Engineer: The target is a type II toxin-antitoxin system PemK/MazF family toxin from Sutterellaceae.

Target sequence: MSRDLREGDIIFVDFDPAFGQEQAGKRPALVLSTFPFNRRSNKVIVAAISQGACFSRDQGMTVSLIGAGTQTQGVVICDQIRTIDVVARKAFYIETVPDFILETVLGKLVTIIGIEPE

Starting minibinder: SMEKKYLKLNKKLAALALKQMRKALAEAKEESKGDKKKLKALEKLEKRLEKQEKKFEKGKKSDDLDDLADLHEEISDERDRIMAQADAIAAAN

Here is the predicted structure of the unmutated complex.
């Protein structure tokens, strides 16, 4: 799984049991980590995608998937970043976002952590 | 190198998760001002956050990317738990 995942991929993952019951089952997340990182282990870095009402604590840190042409609908929450084990969480690939979505998400992430892309 | 960049990234993401927890607890405490039961419950969450902060201070010294990725995964899981619990405490009647 993670050996094939690339930045911009949307996956469905089982979230940690600490999450509420209203979100039972797999939820979407956007892969942010690049192929060299993904292929070395079962770990990837993702941003959560919300499909309900906006739950971001900072509205400036969201990117809507409206107009992206994706089957997945919702809002990428750019400051809800997690490292996950995709095998343990039984993740599966759904689709890949267009480049402009990924570029926007990464741009917002850089503003909060200050890491320049290469 | 990829390893050097992701080592730095995982450290920064773990630090961000700690900052998010601290901010959420501060907000929940303000919302719970005057409620002794809520404030006591929030203090228990703050002790769990302090444990994560100590874990980060110890783990951030590692030069092993797998160690830092594990650290970020663990801290981000605890962030999600603490933030959800803080919100629930503050919202209780």
């Amino acid at each position: 799984m993670s050996r094939d995942l690339r930045e911009g991929d949307i996956i469905f993952v089982d979230f940690d049991p600490a999450f509420g019951q209203e979100q039972a089952g797999k939820r979407p997340a956007l892969v942010l980590s690049t192929f060299p990182f993904n292929r070395r282990s079962n770990k990837v870095i993702v941003a959560a995608i919300s499909q309900g009402a906006c739950f971001s604590r900072d509205q400036g840190m969201t990117v809507s998937l409206i107009g992206a042409g994706t089957q997945t609908q919702g809002v990428v929450i750019c400051d809800q970043i997690r490292t996950i084990d995709v095998v343990a969480r039984k993740a599966f690939y759904i689709e890949t976002v267009p480049d402009f979505i990924l570029e926007t998400v990464l741009g917002k992430l850089v503003t909060i952590i200050g890491i320049e892309p290469e | 190198s990829m390893e050097k960049k992701y080592l730095k990234l995982n450290k920064k993401l773990a630090a961000l998760a700690l900052k998010q927890m601290r901010k959420a607890l501060a907000e929940a405490k303000e919302e719970s001002k005057g409620d002794k039961k809520k404030l006591k419950a929030l203090e228990k969450l703050e002790k769990r956050l302090e444990k994560q902060e100590k874990k980060f201070e110890k783990g951030k010294k590692s030069d092993d990317l797998d160690d830092l990725a594990d650290l970020h995964e663990e801290i981000s899981d605890e962030r999600d738990r603490i933030m959800a619990q803080a919100d629930a405490i503050a919202a209780a009647n």

Analyst: Every structure and change in binding here is predicted by a computational model rather than measured.

Engineer: What does L65R, in the binder's third helix, do?

Analyst: The modelled interface deteriorates sharply. Leucine rests against the target's F37 and R40, while arginine keeps only F37, and the binder's M2 and Y6 lose contacts too. A positive charge probably sits poorly beside R40.

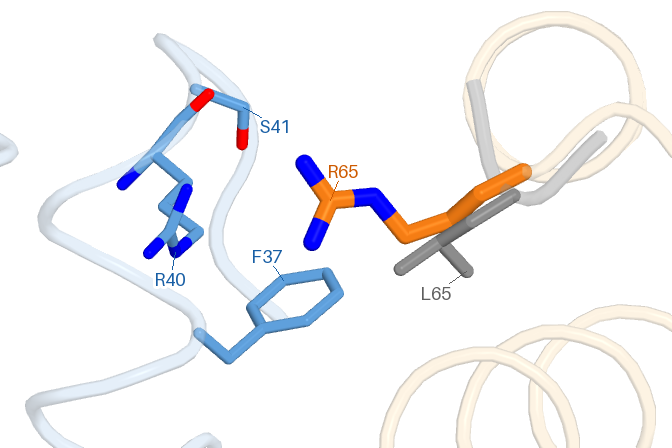
L65R near target F37, R40 and S41, with the old side chain gray, the new one orange and target residues blue. Each close-up shows one of several predicted models, with close polar atoms joined by dashes; the text goes by what most predictions agree on, which may be fewer bonds.

Engineer: And Q20N in the first helix, with H72R in the third?

Analyst: There is a large deterioration. In the parent, Q20 hydrogen-bonds to the target's D79 backbone, and H72 lies against target I81, R82 and T83, bonding to T83. The candidate has no reliable predicted placement, so its contacts are unknown.

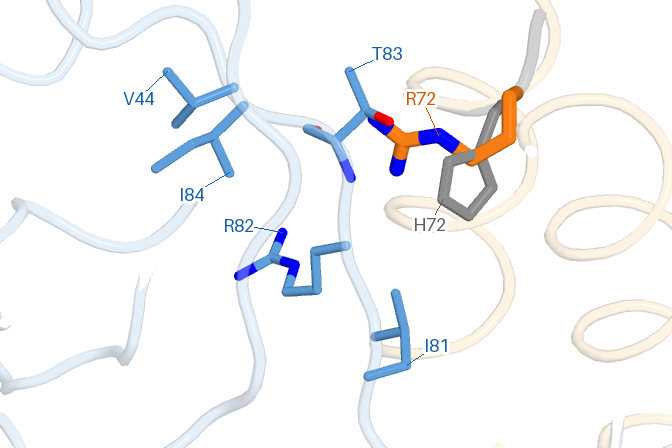
H72R laid onto the parent's pose, near target I81, R82 and T83.

Engineer: How about Y6N with L65Y?

Analyst: The modelled interface deteriorates badly. Y6, in the first helix, touches the target's S33, F37 and I45 and hydrogen-bonds to T34, whereas asparagine reaches only F37. Y65 keeps leucine's partners, which points toward position 6 without isolating it.

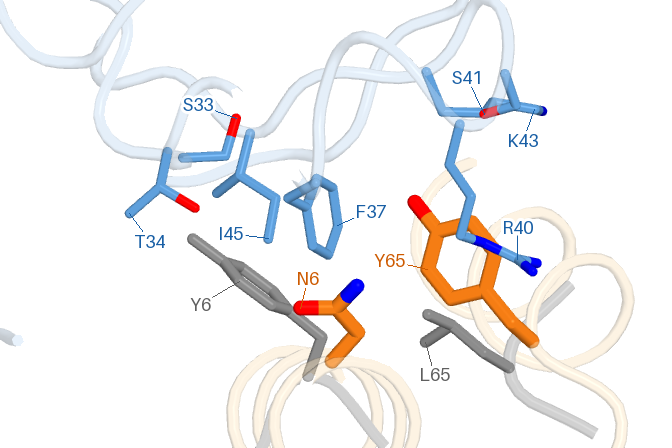
Y6N and L65Y among target S33, T34, F37, R40 and I45.

Engineer: What about S76N and R81N, both in the third helix?

Analyst: Together they bring a steep deterioration. Position 76 still touches the target's R82, but position 81 trades a salt bridge with target D16 for contact with F19. That lost charge pair may matter, though the binder's M2 and Y6 also shed contacts.

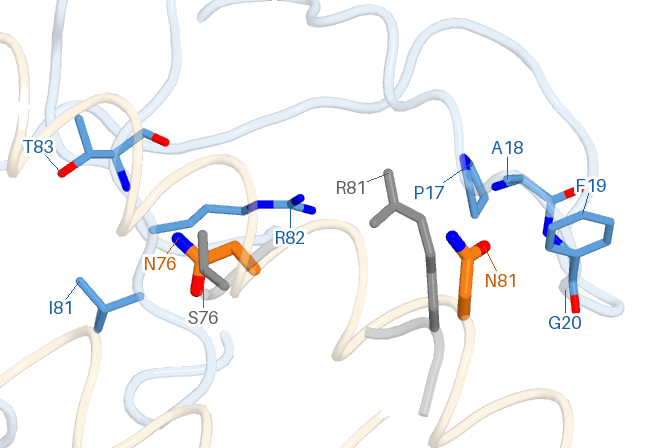
S76N and R81N with target F19 and R82.

Engineer: What happens with K12G?

Analyst: The modelled interface deteriorates greatly. K12 lies along the target's I113 and I115 and bonds to the I113 backbone. Glycine removes that side chain and may loosen the first helix, but the candidate cannot be placed with confidence.

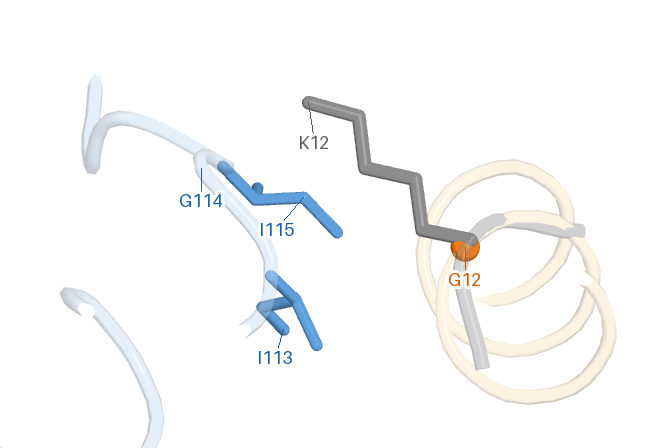
K12G beside target I113, G114 and I115.

Engineer: And L49A, in the second helix, with M83F in the third?

Analyst: The modelled interface improves, and this candidate becomes the parent. Position 49 has no steady target contact either way. F83, like methionine, leans on the target's R57, where an aromatic ring may suit the flat, charged group. The binder's D80 gains a hydrogen bond to target Q80, while its N10 and E73 lose links to target T83 and R89. Neither mutation can take the credit alone.

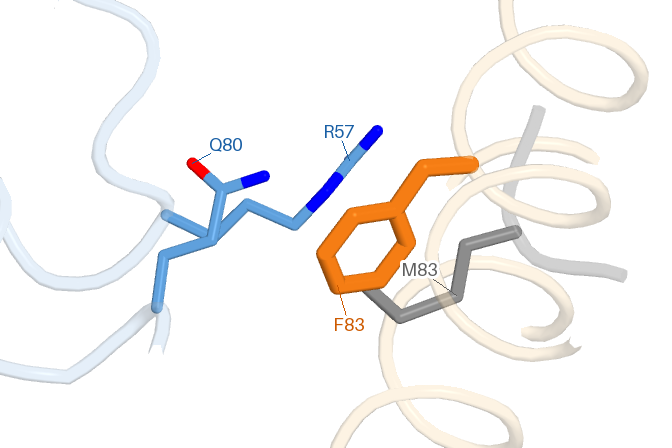
M83F with target R57 and Q80.

Engineer: What does Q20E do to this parent?

Analyst: Its modelled interface deteriorates sharply. The hydrogen bond to the target's D79 backbone disappears, leaving only a glancing contact. Glutamate lacks glutamine's hydrogen-bond donor and brings a negative charge toward an aspartate, both plausible costs.

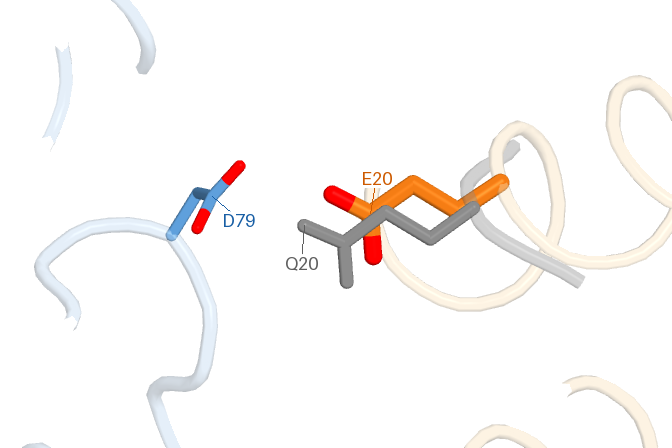
Q20E beside target D79.

Engineer: How do D80E and R81K fare?

Analyst: The deterioration is large, although both charges are preserved. D80 hydrogen-bonds to the target's Q80 and pairs with R82, but glutamate merely grazes them. Lysine loses arginine's salt bridge to target D16. Length and shape appear to matter here.

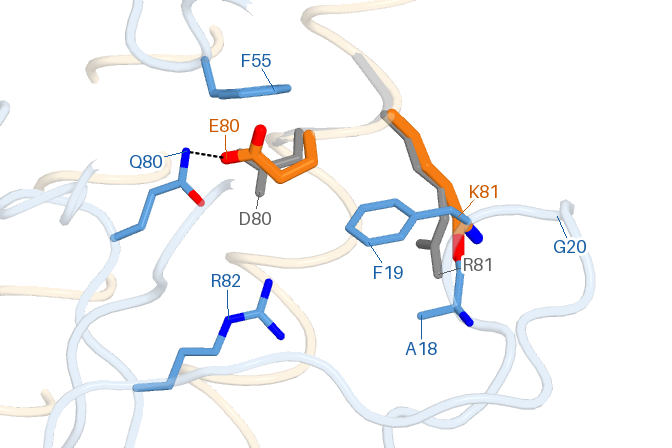
D80E and R81K near target F19, F55, Q80 and R82, with the parent laid onto the new pose.

Engineer: And L16M with R79Y?

Analyst: The modelled interface deteriorates severely. The parent's L16 meets target I112, and its R79 hydrogen-bonds to the target's I81 backbone. Without a dependable pose for the candidate, contacts cannot say which mutation is responsible.

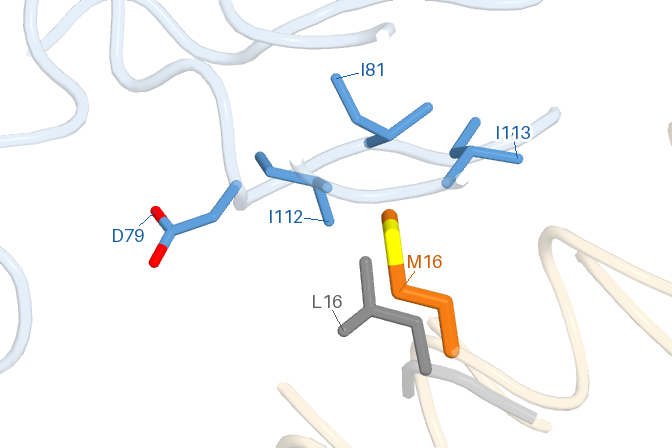
L16M among target D79, I81, I112 and I113.

Engineer: What about Q20H with H72K?

Analyst: Again it deteriorates greatly. The mutations replace the residues that bond to the target's D79 backbone and T83, and the new binding position is uncertain. Lysine, like arginine earlier, may be unwelcome beside target R82.

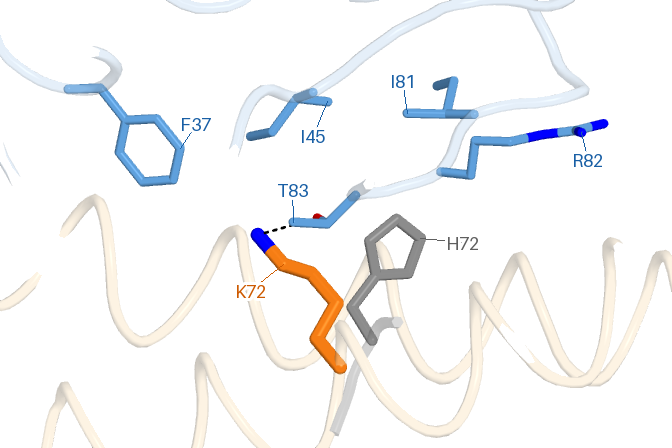
H72K near target I81, R82 and T83.

Engineer: What comes of L65E?

Analyst: A large deterioration of the modelled interface. Glutamate forms a salt bridge with the target's R40 but gives up F37, and the binder's M2 loses target P36 and F37. Since both charges fare poorly at 65, hydrophobic packing seems to be what counts.

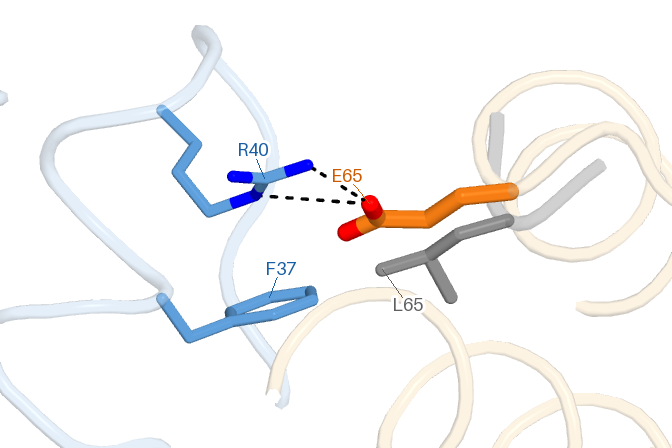
L65E with target F37 and R40.

Engineer: And E73R together with S76E?

Analyst: The modelled interface deteriorates heavily. In the parent, E73 pairs with the target's K43, touches T83 and I84 and bonds to the D85 backbone, while S76 sits against target R82. Reversing the charge beside K43 could cause repulsion, but no trustworthy pose confirms it.

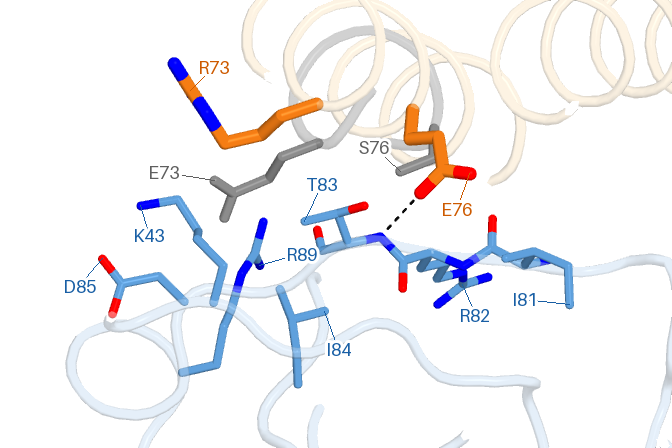
E73R and S76E near target K43, R82, T83 and D85.

Engineer: How does K12T with R79G turn out?

Analyst: It brings a severe deterioration. Both original side chains are long and reach the target's backbone, K12 at I113 and R79 at I81. The short replacements probably cannot, though the candidate's placement is unresolved.

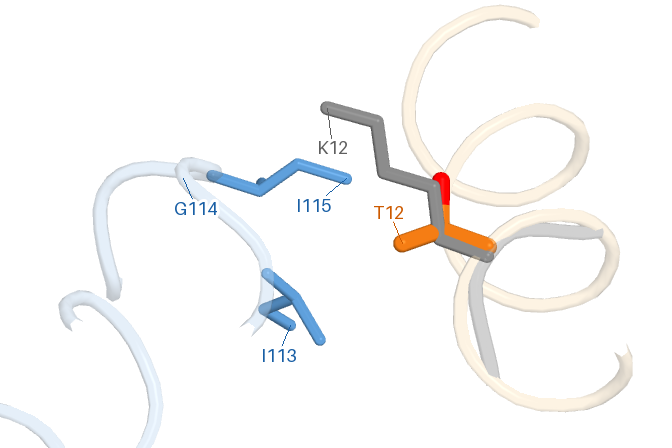
K12T laid onto the parent's pose, beside target I113, G114 and I115.

Engineer: What about K5G with Q20H?

Analyst: The modelled interface deteriorates steeply. K5 only brushes the target's E118, glycine makes no steady contact, and histidine keeps the bond to target D79, so local contacts explain little. The binder's L13, A24 and H72 lose some packing, perhaps reflecting a shifted or less stable first helix.

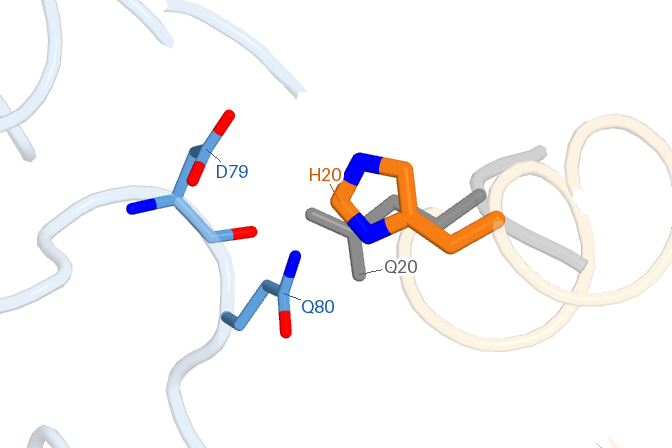
Q20H with target D79 and Q80.

Engineer: And Y6F?

Analyst: The deterioration is large. Without the hydroxyl, hydrogen bonding to the target's T34 vanishes, and the ring leaves S33 and I45 to lie against F37 and R40. The binder's D66 also loses its salt bridge to target R40. The hydroxyl probably holds the ring in place.

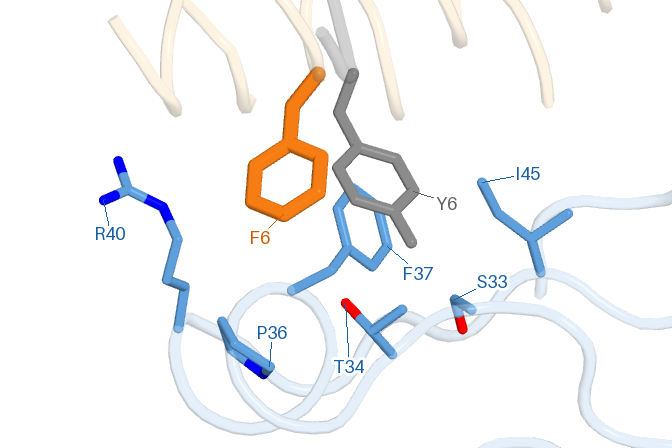
Y6F among target S33, T34, F37, R40 and I45.

Engineer: What does D70N do in the third helix?

Analyst: The modelled interface deteriorates greatly. A salt bridge with the target's K43 becomes a hydrogen bond, and the binder's L13 loses target I113. The two side chains are similar in size, suggesting that the charge matters.

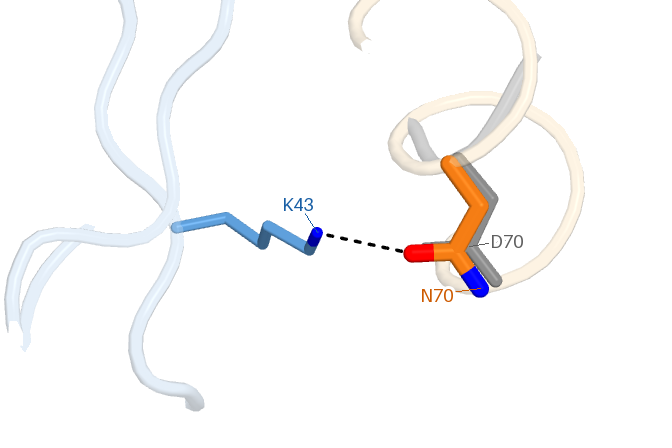
D70N beside target K43.

Engineer: And N10L in the first helix?

Analyst: The modelled interface improves, making this candidate the parent. Asparagine only skims the target's F37, I45 and T83, whereas leucine settles against F37 and I45. A nonpolar side chain likely suits this hydrophobic patch, which the binder's Y6 also covers.

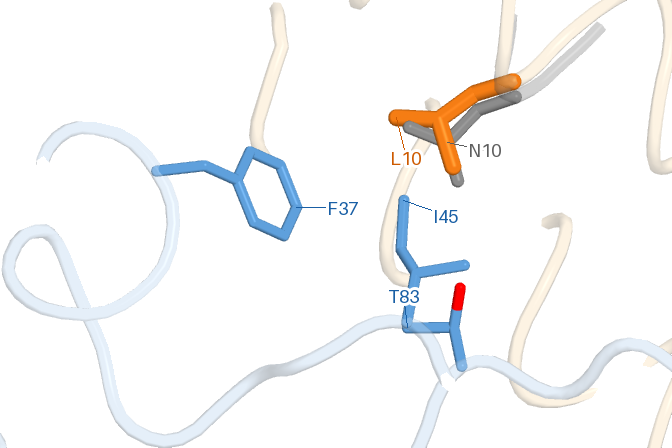
N10L with target F37, I45 and T83.

Engineer: How does F83Q compare?

Analyst: The modelled interface is essentially unchanged, so the parent keeps F83. Glutamine exchanges packing against the target's R57 for a hydrogen bond to Q80. The two may roughly balance, so a ring seems optional here.

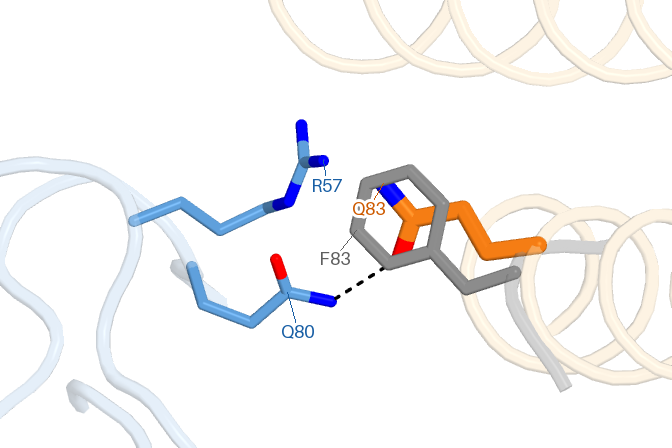
F83Q near target R57 and Q80.

Engineer: What about E27Y with H72L?

Analyst: The modelled interface deteriorates. Tyrosine loses the first helix's salt bridge to target R57. Leucine still touches the target's R82 and T83 but loses I81 and the hydrogen bond to T83. New backbone bonds from the binder's A69 and E73 to T83 apparently do not compensate, and the two mutations' effects cannot be separated.

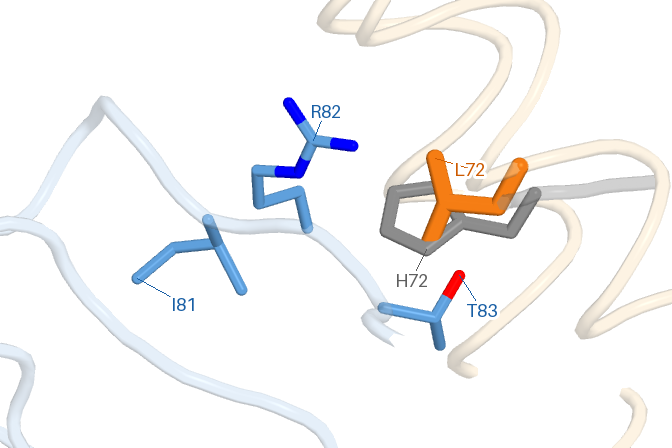
H72L with target I81, R82 and T83.

Engineer: Which design is best overall?

Analyst: The one carrying N10L, L49A and M83F. Its interface is confidently modelled and greatly improved over the start.

Final sequence: SMEKKYLKLLKKLAALALKQMRKALAEAKEESKGDKKKLKALEKLEKRAEKQEKKFEKGKKSDDLDDLADLHEEISDERDRIFAQADAIAAAN

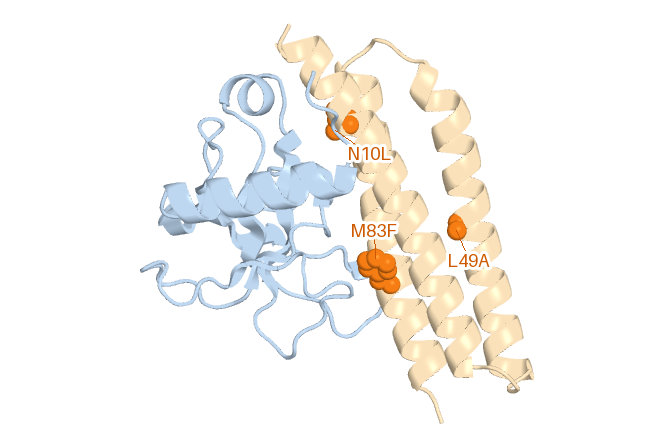
The final complex, with the target pale blue, the binder pale orange and the side chains of N10L, L49A and M83F as orange spheres.

Engineer: So what does this target want from a binder?

Analyst: The predictions favor hydrophobic cover around the target's F37 and I45, from binder leucines at 10 and 65 and a tyrosine at 6 whose hydroxyl reaches target T34. They also favor a long K12 against target I113 and I115, and a neutral hydrogen-bond donor at 20 for the target's D79 backbone.

Along the third helix, they favor acids at 66, 70, 73, 77 and 80 facing the target's R40, K43, R82 and R89, though only D70 is tested alone. The binder's H72, R79 and R81 look worth keeping for their bonds to target T83, I81 and D16, on the evidence of paired mutations. Binder position 83 accepts phenylalanine or glutamine.

The predictions argue against charge at binder position 65, an acid at 20 and glycine at 12, and against seemingly mild swaps such as Y6F and D70N, which remove the very group that meets the target.